# Substitutions in a minibinder against a DUF4375 domain-containing protein

The target was a DUF4375 domain-containing protein from Paenibacillaceae.

Target sequence: MSQTIKEIYSLNQNNQNAEPEYALDKWYARLINKTADEIDLEDVSRMLTQNVFIDLGIKKAMEILSEDPIAGVFYDGQLLELLSAVDLDEFKDLSQLKLLLQEINNNLSNFDWSSEEDQIEYNELLTNCLNRINL

Starting binder sequence: MSEEEIKEELKELKEEVEELAEEGGDEDVVRVEVTVRIGDGEVSETININKKVSEEVYRLVKRHGFPHGFQLIDILYDLKRNR

A model of the two together, with the target as the first chain:
């Protein structure tokens, strides 16, 4: 049986039966009732932005990037940008991240870039990420 | 931060975001109330956001980097989701 995020993290907050009024609280309430397989690009992006369930957020971000390296809610490449901002100490095993980024780098010419400028910006982001890991 | 400093930052953010709204049509404007709680107090500001420039608004809010902007980021995600 798939576990919800609430169950995975053993969250003890009692639902007070009132529906949340604020966007962050509404999103969080939806999120904790999802299974890991149900969280999507928006959820992962918000998890990384809000530093919430960061270990799961990292895992899902790497899964999404392996299938769509330019994934983003607001713009292409946003997910990589968000993942690159995560403190390296939050990663359990940087070798998996390094392998992912190397694979993306090897396939840059195959992506459907809207402009050369977008490709250049993405490549700079990717190069900076790889350099940080190799330090 | 003091309540006064947060209110000034919210006002500055509001002005910058609403400048972006002038680039879109009036039909796409959503009024959003942003509230920041500080201990027992709170500061609120109403910001008009044009949905058509959501990427530009997101980048602007992210650039401010101050905790009061997190509510607005979450609202921007909800606006994108409901477009």
């Amino acid at each position: 049986m798939s576990q919800t995020i609430k169950e995975i993290y053993s969250l003890n907050q009692n639902n007070q039966n009132a529906e949340p009024e604020y966007a962050l609280d509404k999103w969080y309430a939806r999120l904790i009732n999802k299974t890991a397989d149900e969280i999507d690009l928006e959820d992962v992006s918000r998890m990384l932005t809000q530093n919430v369930f960061i270990d799961l957020g990292i895992k899902k971000a790497m899964e999404i990037l392996s299938e769509d390296p330019i994934a983003g809610v607001f713009y292409d490449g946003q997910l990589l940008e968000l993942l690159s901002a995560v403190d390296l100490d939050e990663f359990k095993d940087l070798s998996q991240l390094k392998l992912l980024l190397q694979e993306i780098n090897n396939n840059l010419s195959n992506f459907d870039w809207s402009s050369e400028e977008d490709q250049i910006e993405y490549n700079e982001l990717l190069t900076n990420c790889l350099n940080r890991i190799n330090l | 931060m003091s309540e006064e400093e947060i209110k000034e930052e919210l006002k500055e953010l509001k002005e910058e975001v609403e400048e972006l709204a002038e680039e879109g049509g009036d039909e796409d404007v959503v009024r959003v109330e942003v509230t920041v709680r500080i201990g027992d107090g709170e500061v609120s500001e109403t910001i008009n956001i044009n949905k058509k420039v959501s990427e530009e608004v997101y980048r602007l809010v992210k650039r401010h980097g101050f905790p009061h902007g997190f509510q607005l980021i979450d609202i921007l995600y909800d606006l994108k989701r409901n477009r």

All structures and effects on binding described here were computed predictions, not measurements.

## F70H and Y77E

The first mutant combined F70H and Y77E in the binder's third helix, and the predicted effect was negative relative to the starting design. Two aromatic side chains became more polar, one of them acidic. Neither design could be placed reliably on the target, so contacts offered no explanation.

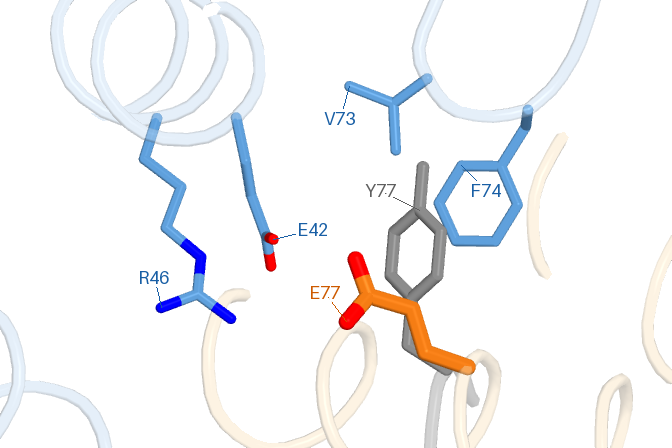
Y77E near target E42, R46, V73 and F74, with the earlier binder overlaid on the mutant's pose, the old side chain gray, the new one orange and target residues blue. These views use one predicted model apiece and draw its polar contacts as dashes; the text follows the consensus of the predictions, so the two can differ.

## Y77E

Made alone in the starting design, Y77E was also expected to hurt. The binding arrangement remained uncertain, but trading this aromatic ring for a carboxylate was unfavorable even without F70H.

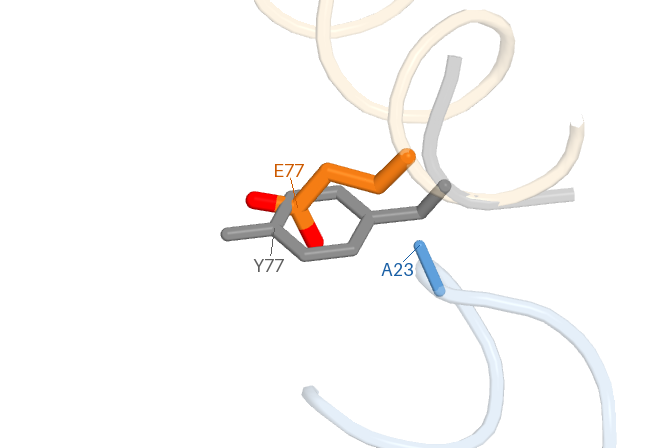
Y77E near target A23, with the earlier binder overlaid on the mutant's pose.

## S54L and E55Y

S54L and E55Y, in the binder's second helix, had a negative predicted effect. Both added hydrophobic bulk, yet no dependable binding mode emerged, and their contributions could not be separated. The starting design was retained.

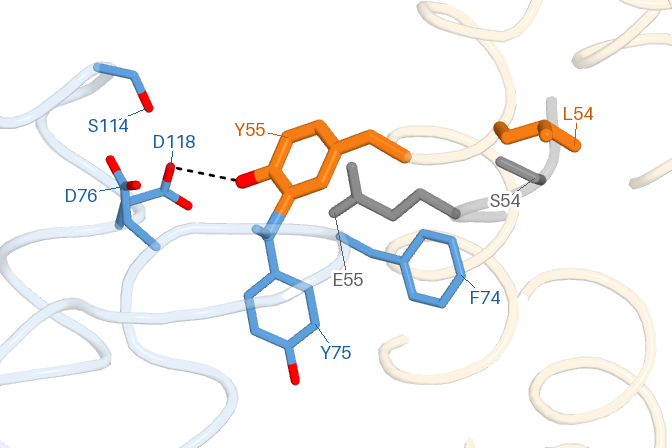
S54L and E55Y with target F74, Y75, D76, S114 and D118.

## L76Y, D78Y and R81Y

Putting tyrosines into the third helix through L76Y, D78Y and R81Y was expected to hurt. Large rings replaced a leucine and two charged residues without settling the binder's position, so no particular contact could be blamed.

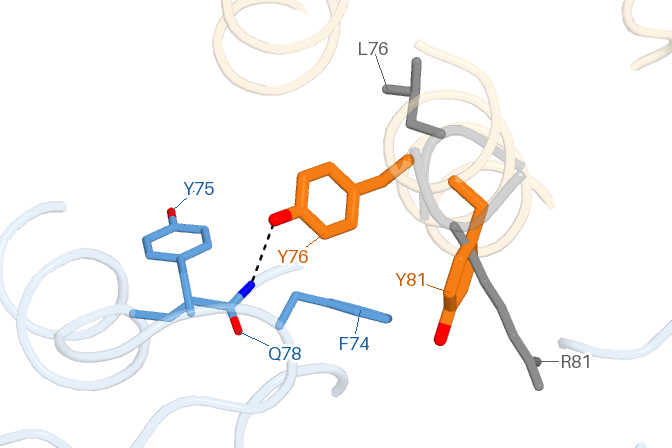
L76Y and R81Y near target F74, Y75 and Q78, with the earlier binder overlaid on the mutant's pose.

## E55D and Y77D

For E55D in the second helix and Y77D in the third, the predicted effect was negative. One shortened an acidic side chain, while the other echoed Y77E in exchanging a ring for an acid. The complex was too uncertain to interpret further.

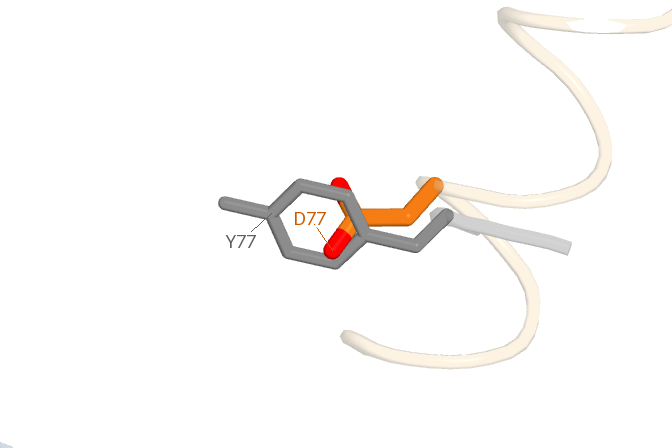
Y77D, with the earlier binder overlaid on the mutant's pose and no target residue close enough to draw.

## K80M

K80M, in the third helix, was expected to hurt relative to the starting design. Methionine kept a long, flexible chain but lacked lysine's charge. Without a reliable placement, it was unclear whether that charge was the reason.

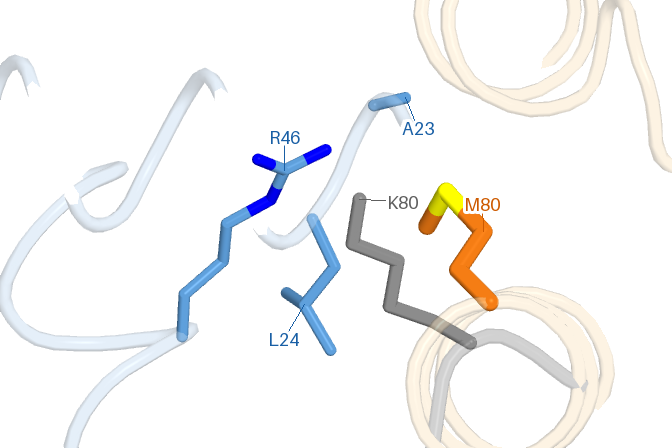
K80M near target A23, L24 and R46, with the earlier binder overlaid on the mutant's pose.

## E55P, R59Y and R81Y

E55P and R59Y in the second helix, together with R81Y in the third, gave a negative predicted effect. Three charges were removed, and proline may have strained the helix, but there were no trustworthy contacts to consult. The starting design remained the best design so far.

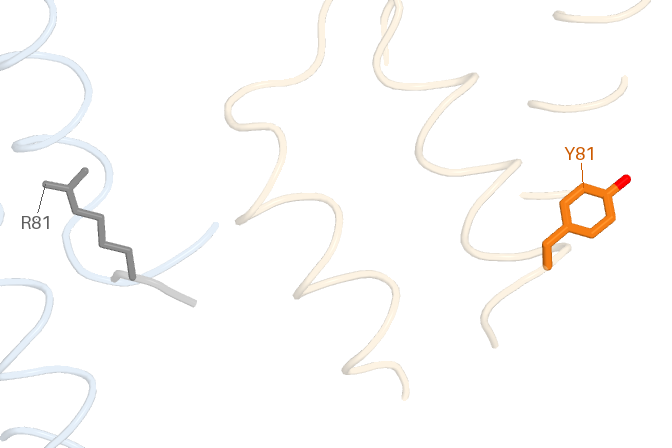
R81Y, with the earlier binder overlaid on the mutant's pose and no target residue close enough to draw.

## F70N

F70N, in the third helix, had a positive predicted effect. The binder now took up a definite position, with its N70 just grazing target T49 and Q50. A small amide plausibly suited these polar neighbors better than a phenyl ring did. Since the contact was so light, removing bulk may have mattered more than anything asparagine added. This mutant became the best design so far.

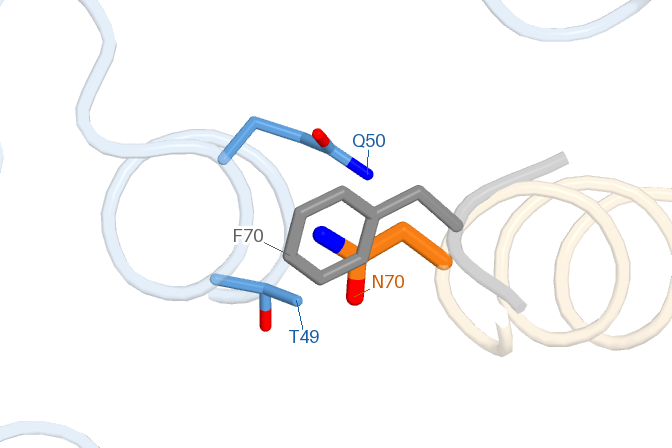
F70N with target T49 and Q50.

## D74N

Added one helical turn from N70, D74N was expected to help. Binder D74 had rested against target L24, formed a salt bridge with R46 and hydrogen-bonded to Q50. N74 lay against both target A23 and L24 and made hydrogen bonds with R46, including through backbone. Binder N70 picked up a hydrogen bond to target Q50, while binder Y58 lost its packing against target Q78.

A neutral amide is generally cheaper to bury than a carboxylate, which may explain why giving up a salt bridge paid off beside nonpolar side chains. D74N was carried forward.

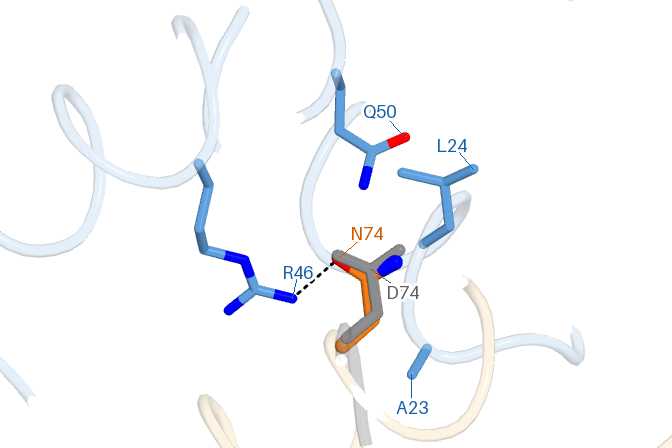
D74N with target A23, L24, R46 and Q50.

## Q71R

The predicted effect of Q71R, in the third helix, was negative. Binder Q71 had leaned on target Y22, whereas arginine found no lasting partner. Binder N70 lost its hydrogen bond to target Q50, and binder N74 left target A23 and L24. New links from binder N74 to target Q50 and binder R59 to target D118 evidently did not compensate. The longer, charged side chain seemed to disturb the local fit, and Q71 was kept.

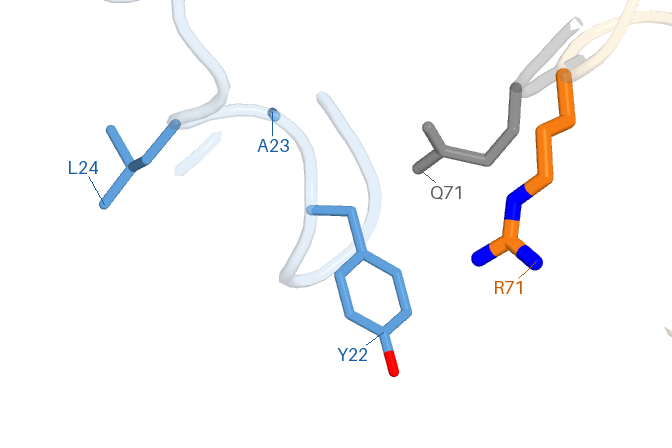
Q71R with target Y22, A23 and L24.

## Y77N

Y77N, in the third helix, was expected to hurt greatly. In the best design so far, binder Y77 nestled among target E42, S45, R46, V73 and F74 and hydrogen-bonded to Q78. With asparagine, the binder no longer had a reliable placement. The short amide probably could neither fill that space nor reach target Q78, a reading consistent with the earlier acidic replacements. Tyrosine stayed.

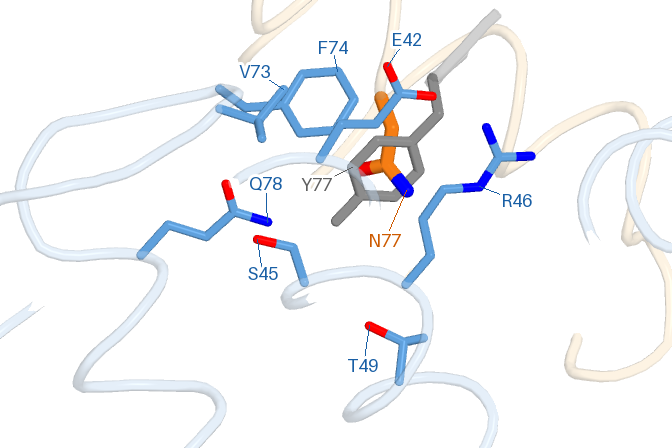
Y77N overlaid on the earlier design's pose, with target E42, S45, R46, T49, V73, F74 and Q78.

## Y58Q

In the second helix, Y58Q had a strongly negative predicted effect. Binder Y58 had packed against target F74 and Y75 and hydrogen-bonded to Q78, and with glutamine the whole binding mode became uncertain. Glutamine can also form hydrogen bonds, so the ring's surface and reach were the likely losses at this aromatic target loop. The substitution was dropped.

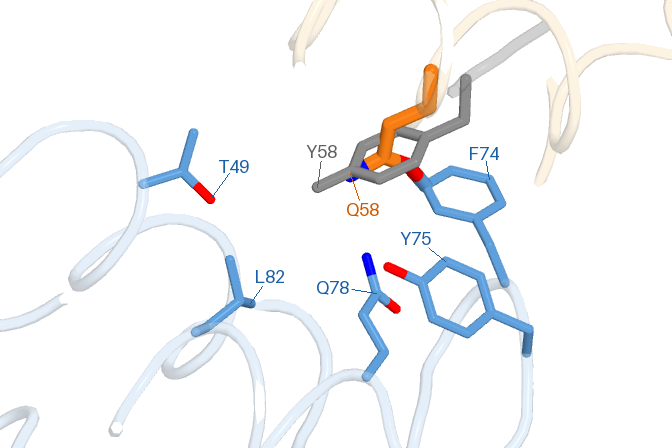
Y58Q with target T49, F74, Y75, Q78 and L82.

## T35P and R59K

T35P in the first strand and R59K in the second helix were together expected to help greatly. Binder T35 had made no consistent contact, but P35 sat against target Y22. Binder K59 preserved arginine's packing against target Y75 and added a salt bridge to E121. Binder Y58 also regained its packing against target Q78, although binder R81 came close to the likewise positive target R46.

Proline rings often pack well on aromatic faces, and lysine may have positioned its charge better than arginine. Neither substitution was tested alone, so both were carried forward without individual credit.

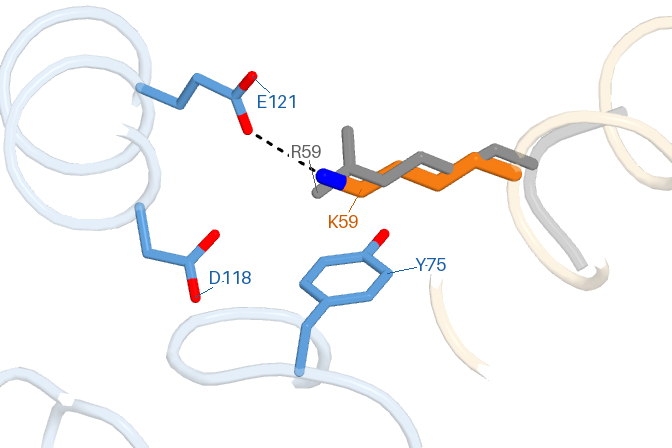
R59K with target Y75, D118 and E121.

## K51L, S54L and V57A

The predicted effect of K51L in a binder loop, combined with S54L and V57A in the second helix, was positive. Positions 51 and 57 had no persistent target contact before or after. Position 54 touched target F74 as either serine or leucine, with leucine offering more nonpolar surface.

That may have improved the fit, but S54L had also appeared in an unfavorable pair on the starting design, and changes within the binder could have contributed. This mutant became the best design so far.

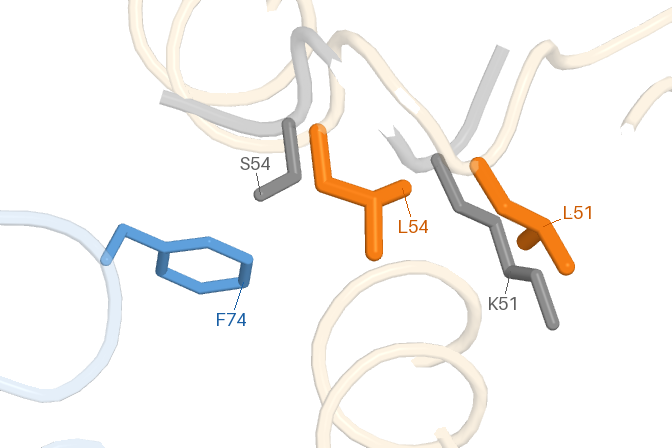
S54L and K51L with target F74.

## V32E

V32E, in the first strand, was expected to hurt severely. Neither side chain engaged the target steadily, yet binder P35 and E42 lost their contacts with target Y22, and binder R37 lost its salt bridge to target D25. Because side chains alternate along a strand, V32 probably faced the binder's core, where a charge could have displaced the sheet. Valine was retained.

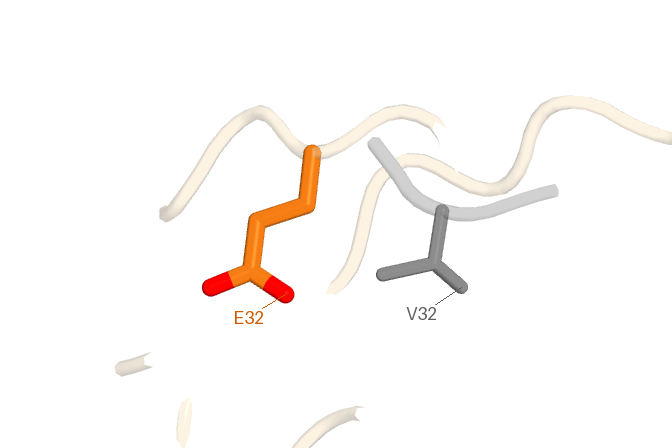
V32E, with the earlier binder overlaid on the mutant's pose and no target residue close enough to draw.

## R37K and Q71A

Pairing R37K in the first strand with Q71A in the third helix produced a large negative predicted effect. Binder R37 had lain against target Y22 and formed a salt bridge with D25, whereas K37 touched target E21 instead. Binder Q71 had contacted target Y22 and hydrogen-bonded to the backbone of A23, and alanine did neither. Binder E42 also lost its hydrogen bond to target Y22. The grip around that tyrosine appeared to loosen from several sides, and neither substitution was kept.

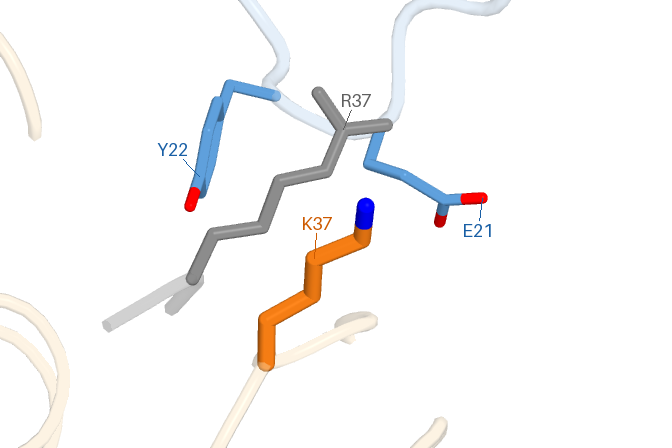
R37K near target E21 and Y22, with the earlier binder overlaid on the mutant's pose.

## Y58V, Q71W and Y77E

Y58V in the second helix, with Q71W and Y77E in the third, was expected to hurt greatly. Both binder tyrosines had pressed against target F74 and hydrogen-bonded to Q78, while binder Q71 had held target Y22 and the backbone of A23. The mutant could not be positioned on the target with any certainty.

Removing both rings was a plausible cause, since replacing either one alone had been very unfavorable. The share of the bulky tryptophan could not be judged, and all three substitutions were dropped.

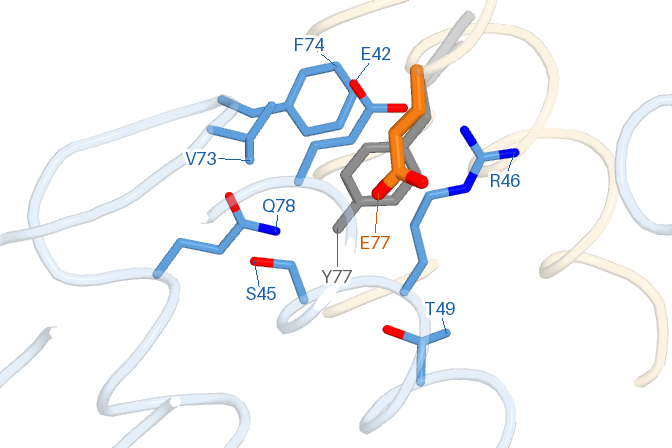
Y77E overlaid on the earlier design's pose, with target E42, S45, R46, T49, V73, F74 and Q78.

## R37K

On its own, R37K had an essentially neutral predicted effect. Lysine stayed against target Y22 but gave up the salt bridge to D25, suggesting that the bridge was dispensable. The loss seen when it was paired with Q71A therefore pointed to that substitution, alone or in combination with R37K. The best design so far kept R37.

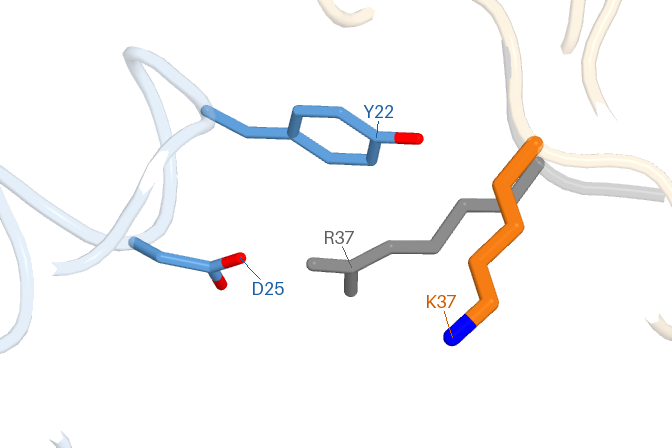
R37K with target Y22 and D25.

## P35V and Q71M

With P35V in the first strand and Q71M in the third helix, the predicted effect was strongly negative. Valine still rested on target Y22, as proline had. Methionine only brushed that ring and lost glutamine's hydrogen bond to the backbone of target A23. Methionine is close to glutamine in size but has no amide, so the missing polar group was a likely cause, although a cost from P35V could not be excluded. Neither substitution was kept.

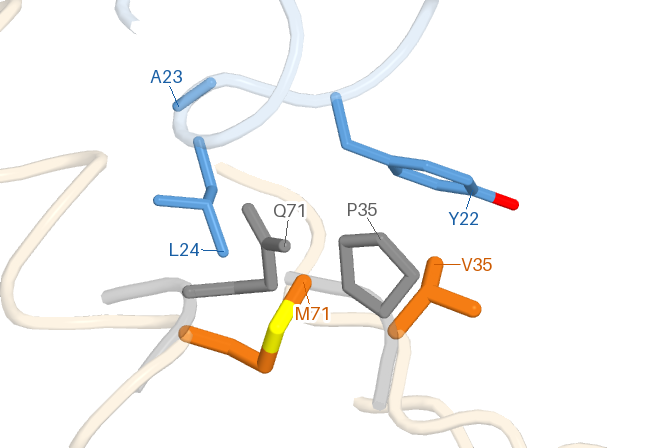
P35V and Q71M with target Y22, A23 and L24.

## The final design

The best design overall carried T35P, K51L, S54L, V57A, R59K, F70N and D74N. Their combined predicted effect relative to the starting design was strongly positive, and the interface was modelled with confidence.

Final binder sequence: MSEEEIKEELKELKEEVEELAEEGGDEDVVRVEVPVRIGDGEVSETININLKVLEEAYKLVKRHGFPHGNQLINILYDLKRNR

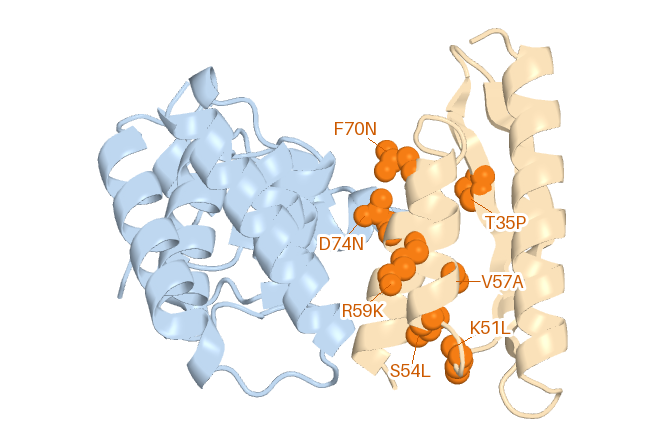
The final complex, with the target pale blue, the binder pale orange and the side chains that differ from the start as orange spheres.

## What the predictions favored

Above all, the predictions favored tyrosines at binder positions 58 and 77. Both packed against the target loop containing F74 and hydrogen-bonded to target Q78, and every mutant that replaced either was expected to hurt. Binder L54, L76 and K80 added cover around target F74, while binder E55 and K59 lay against target Y75.

A second cluster surrounded target Y22, which was met by binder P35, R37, E42 and Q71. Glutamine was preferred at position 71, probably because it could both touch the ring and bond to the adjacent backbone. Proline at 35 was favored as part of a pair with K59, and position 37 accepted arginine or lysine. At positions 70 and 74, facing target Q50 and R46, small neutral amides fared better than the original phenyl ring and acid.

Salt bridges joined binder K62 to target E81, binder D78 to target R30 and R46, and binder R81 to target E42. None was tested in isolation, and binder D78 and R81 also sat near like charges, so their value remained open. The predictions argued against smaller or acidic side chains in place of the two tyrosines, against losing the amide at position 71, and against an acid at position 32, even though that residue made no lasting contact with the target.